The target was a glyoxalase from Sediminitomix flava, possibly a single domain of the protein.

Target sequence: MLDQRESIRPEIPRAVVRSNMTEAEQFQNKTLRPIAKMQHSLLIAVFQDYLEKKKHVVYHLSEKIFNEYLENTFAKDIAFRSHLKGLIIGHFTMEEYSFYISNNSEINKRITNLLKERLRSSREEFVK

Starting minibinder sequence: SPMTPEEERAEEQFLESYRQAQRQRDENRRRRAAEGGGSDAEADAEFDAILRSLLERLARARQ

All structures and outcomes here were computed, with each design judged on its predicted interface rather than by experiment.

In round 1, D48Y/L51R scored far below the starting design. Binder D48 had formed a salt bridge with target K54, and L51 had rested against target H56 and Y69. The variant could not be placed reliably on the target. Removing an acid and adding a base near a lysine may have been unfavorable, but the two effects were not separated.

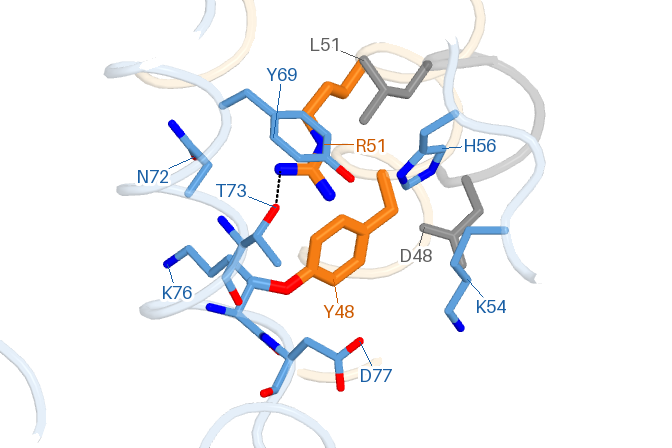
D48Y and L51R near target K54, H56 and Y69, with old side chains in gray, new ones in orange and target residues in blue. Dashes in these pictures mark polar contacts in a single prediction; only those that persist from model to model count as bonds in the text.

R25I/A59H, in round 2, was expected to reduce affinity. Binder R25 had hydrogen-bonded to target N72 and lain against K76, whereas isoleucine made no consistent contact. Histidine extended position 59 from target H60 to V57 and Y59 as well, so the lost arginine contacts seemed the likelier cause.

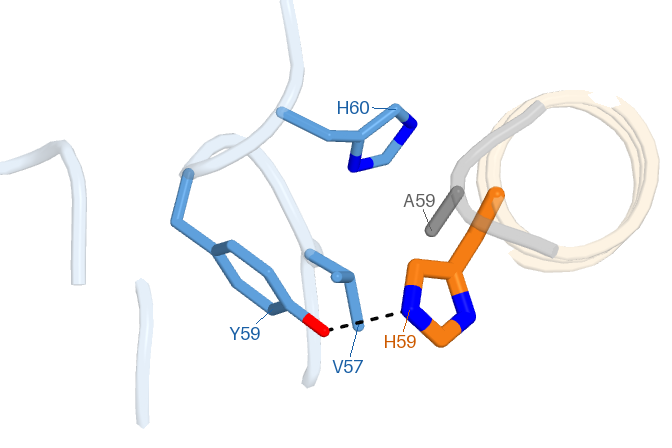
A59H beside target V57, Y59 and H60.

Round 3 tested E11Y/L55N, which scored far below the current lead, still the starting design. No dependable binding mode emerged. Binder E11 had hydrogen-bonded to target S62 and touched I65, while L55 had contacted target H56 and L61. Either the bulky ring or the loss of a nonpolar side chain could have been responsible.

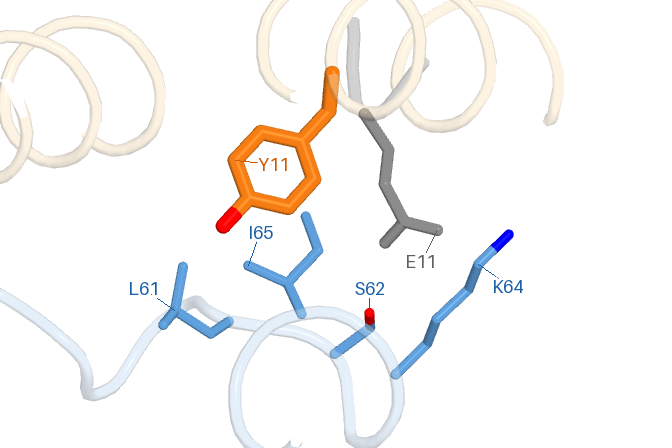
E11Y, laid onto the earlier design's pose, with target L61, S62, K64 and I65.

A large drop in affinity was predicted for D48W/L55M in round 4. Tryptophan lay against target K54 and H56 but could not keep the salt bridge. Methionine exchanged target L61 for V57, V58 and Y69 while retaining H56, and binder L15 lost touch with target E68. The added contacts may not have compensated for the missing charge pair.

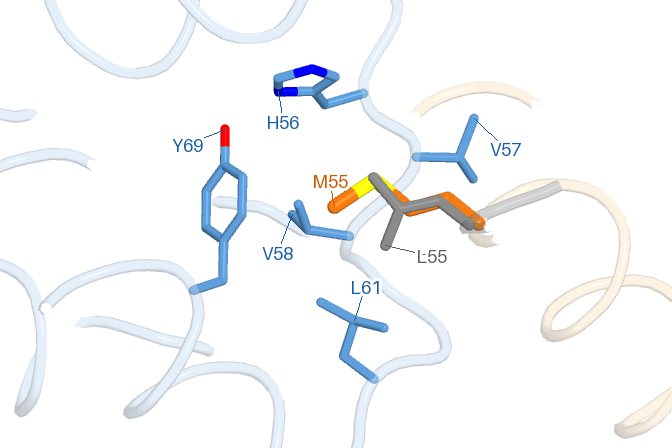
L55M among target H56, V57, V58, L61 and Y69.

In round 5, R29D scored about level with the current lead and was not kept. Both side chains only grazed target K76, which probably explained why reversing the charge mattered so little.

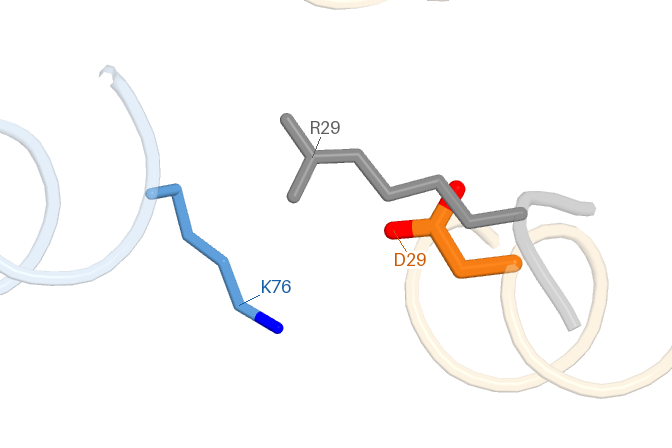
R29D near target K76.

L15V/R62Q also left predicted affinity essentially unchanged in round 6 and was set aside. Binder L15 had reached target K64, I65 and E68, and the shorter valine kept only I65. Glutamine lost the arginine's hydrogen bond to the backbone of target H60, while binder F14 gained target L61. The lost contacts were apparently dispensable or offset.

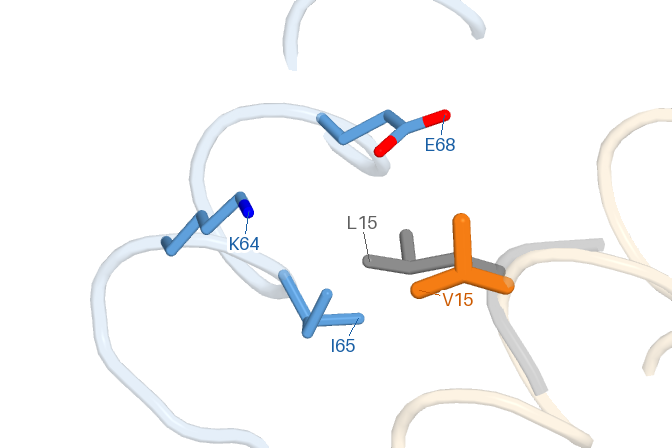
L15V with target K64, I65 and E68.

Round 7 introduced E11K/F14N, which scored far below the current lead. Binder E11 and F14 had both leaned on target I65, and the variant's position was uncertain. Lysine could not accept a hydrogen bond from target S62, and asparagine offered little nonpolar cover for I65, so either might have contributed.

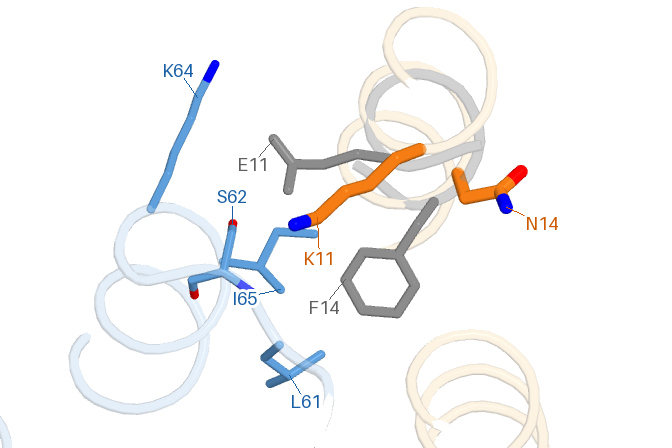
E11K and F14N, laid onto the earlier design's pose, with target L61, S62, K64 and I65.

On its own, E11I was expected to reduce affinity sharply in round 8, again without a reliable placement. Isoleucine could in principle contact target I65 but could not hydrogen-bond to S62. This isolated the importance of binder E11 and suggested that its carboxylate had been missed in rounds 3 and 7 too.

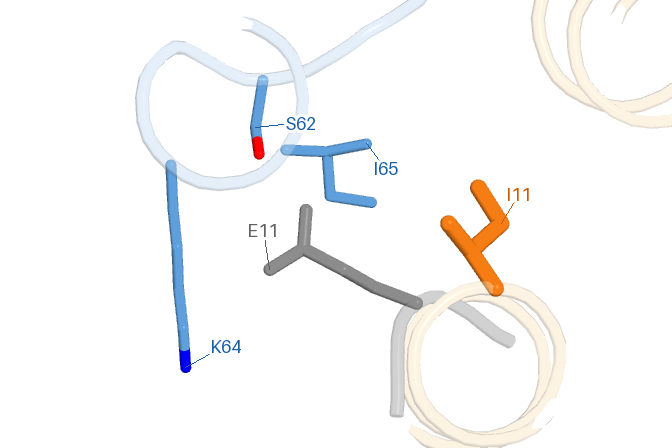
E11I, laid onto the earlier design's pose, with target S62, K64 and I65.

F47S/R52L scored far below the current lead in round 9 and yielded no convincing complex. Binder F47 had only brushed target N72, and R52 had lain along target K55. These modest contacts did not explain the result, although F47 may have helped hold the binder's two helices together.

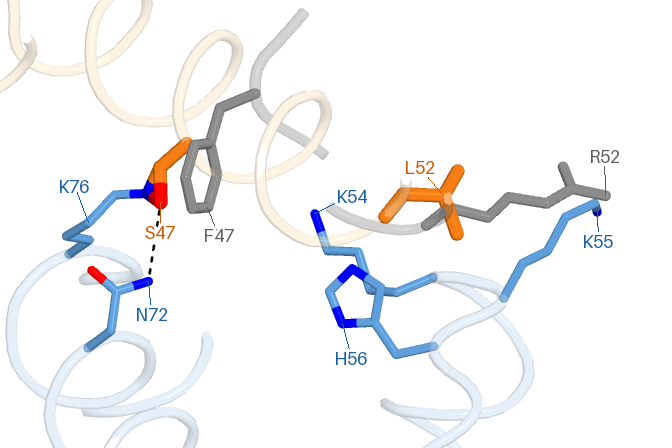
F47S and R52L with target K54, K55, H56, N72 and K76.

For L15W/F47N, in round 10, the prediction was much weaker binding. The variant had no well-defined position on the target. Tryptophan may have crowded the surface of target K64, I65 and E68, where leucine and valine had both fitted. Binder F47 had also been replaced by a polar residue again, leaving the cause unresolved.

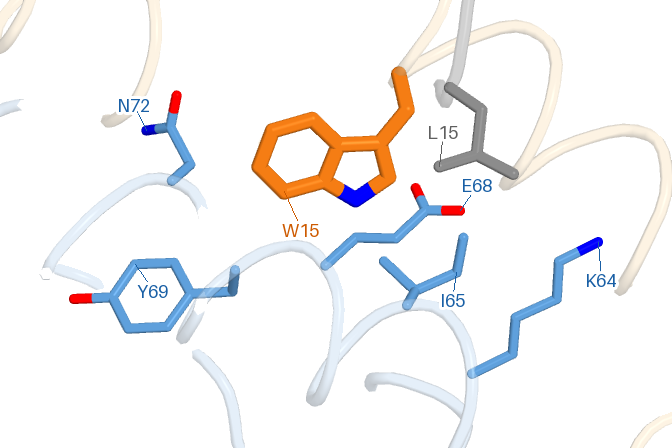
L15W with target K64, I65, E68, Y69 and N72.

Round 11 tested L55E alone, and it scored far below the current lead. The contacts of binder L55 with target H56 and L61 gave way to an uncertain arrangement. A carboxylate was probably costly to bury in this largely nonpolar patch, consistent with the asparagine variant in round 3.

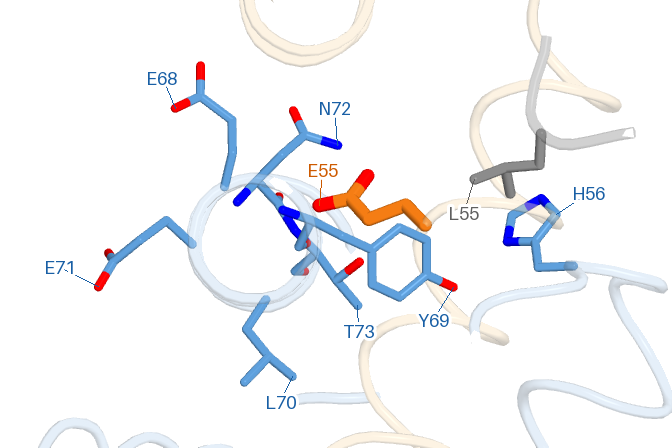
L55E, laid onto the earlier design's pose, with target residues including H56, E68 and Y69.

In round 12, L55M/R62L was expected to enhance affinity and became the current lead. Flexible, nonpolar methionine kept target H56 and reached V57 and Y69 in place of L61. Leucine at binder position 62 gave up the backbone hydrogen bond to target H60, and binder L15 lost target E68. Neither mutation was isolated, but the contrast with round 4 pointed to D48W as the likely liability there.

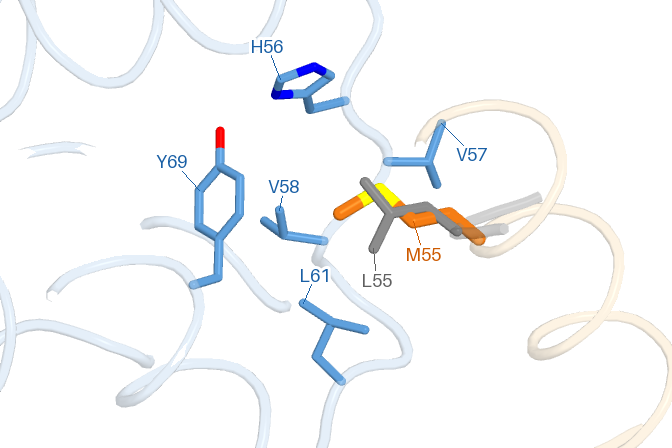
L55M against target H56, V57, V58, L61 and Y69.

A59R, added in round 13, scored above the current lead and was carried forward. Binder A59 had touched only target H60, whereas arginine also lay against target Y59. Its long side chain probably covered more of this loop, and no new salt bridge appeared.

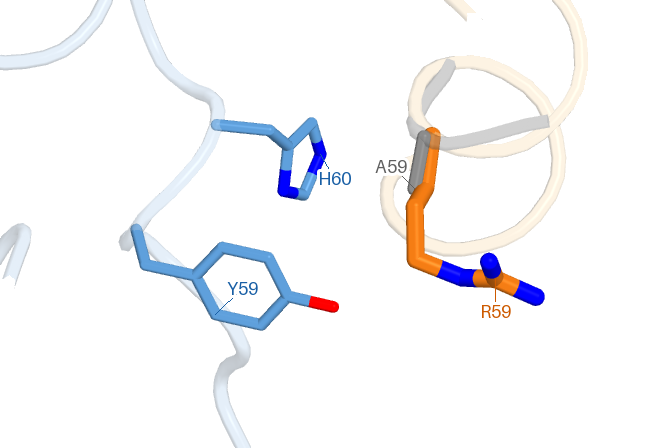
A59R beside target Y59 and H60.

Round 14 brought L58G/L62I and a predicted reduction in affinity. Binder L58 had rested on target H60, but glycine made no lasting contact and may have loosened the helix. Position 62 stayed marginal to H60. New contacts from binder E11, F14 and R19 to target K64, L61 and E68, respectively, evidently did not make up the difference.

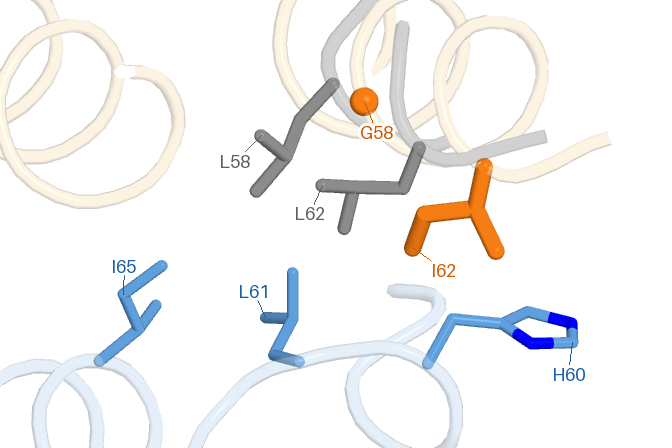
L58G and L62I near target H60, L61 and I65.

L51V/L58Y scored above the current lead in round 15 and replaced it. Valine preserved the contacts with target H56 and Y69, while tyrosine shifted position 58 from target H60 to the nonpolar L61 and I65. Binder E11 gained target K64 and binder L15 regained target E68. Against this, binder D48 and R52 lost hydrogen bonds to target H56 and the K54 backbone, and binder R19 approached the like charge of target K64. The ring's new packing was a plausible, though not isolated, source of the gain.

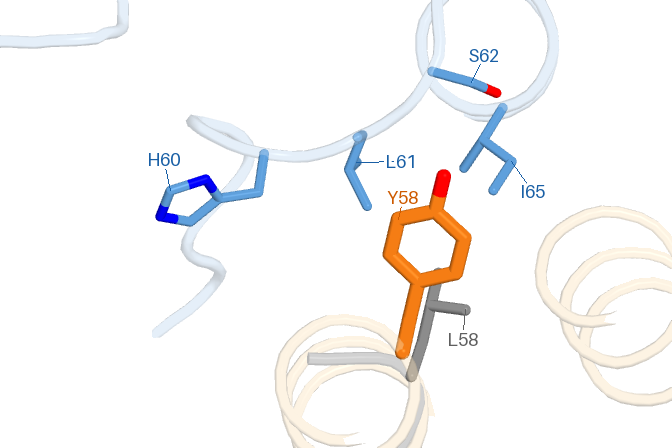
L58Y with target H60, L61, S62 and I65.

In round 16, L15I/Y58L was expected to reduce affinity greatly. Isoleucine kept target K64 and I65 but lost E68, and leucine scarcely reached target L61 and I65. Binder M55 gained target V58, while binder E11 withdrew from target K64 and binder R19 from target K64 and E68. Since valine at position 15 had been tolerated in round 6, losing the tyrosine seemed the likelier cause, although the backgrounds differed.

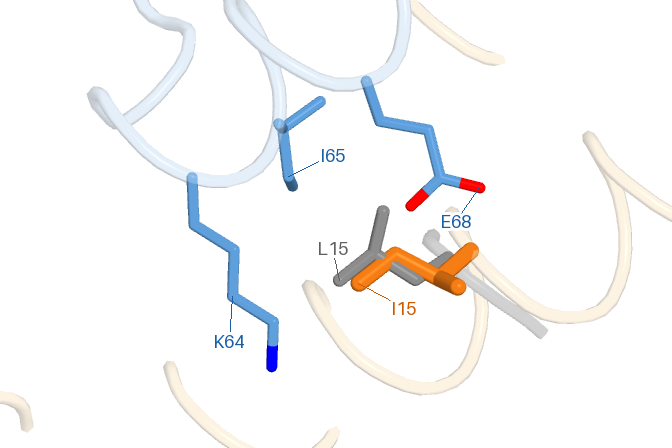
L15I with target K64, I65 and E68.

The best design was that of round 15, carrying L51V/L55M/L58Y/A59R/R62L. It scored far above the starting design, and its interface was predicted with confidence.

Final sequence: SPMTPEEERAEEQFLESYRQAQRQRDENRRRRAAEGGGSDAEADAEFDAIVRSLMERYRRALQ

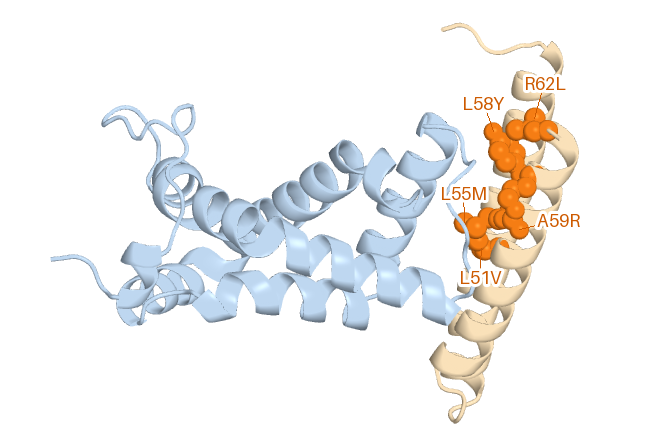
The whole final complex, with the target in pale blue, the binder in pale orange and side chains that differ from the start as orange spheres.

Overall, the predictions favored nonpolar packing over target H56, L61, I65 and Y69, bordered by specific polar contacts. On the binder's first helix, they favored glutamate at position 11 for target S62, with F14 and a modest aliphatic residue at 15 covering target I65. Binder Y18, R19, Q22, R25 and D26 engaged target E68, Y69, N72 and K76, although none was tested alone. On the second helix, the preferred combination was aspartate at 48 for target K54, a small aliphatic residue at 51, methionine at 55, tyrosine at 58 for target L61 and I65, and arginine at 59 along the target loop around H60. Binder positions 29 and 62 appeared permissive.

The clearest changes to avoid were isoleucine at binder position 11 and glutamate at 55. With less certainty, because they came in pairs, the predictions also disfavored other replacements of E11, asparagine at 55, aromatic residues at 48, polar residues at 47, loss of R25 and smaller side chains at 58.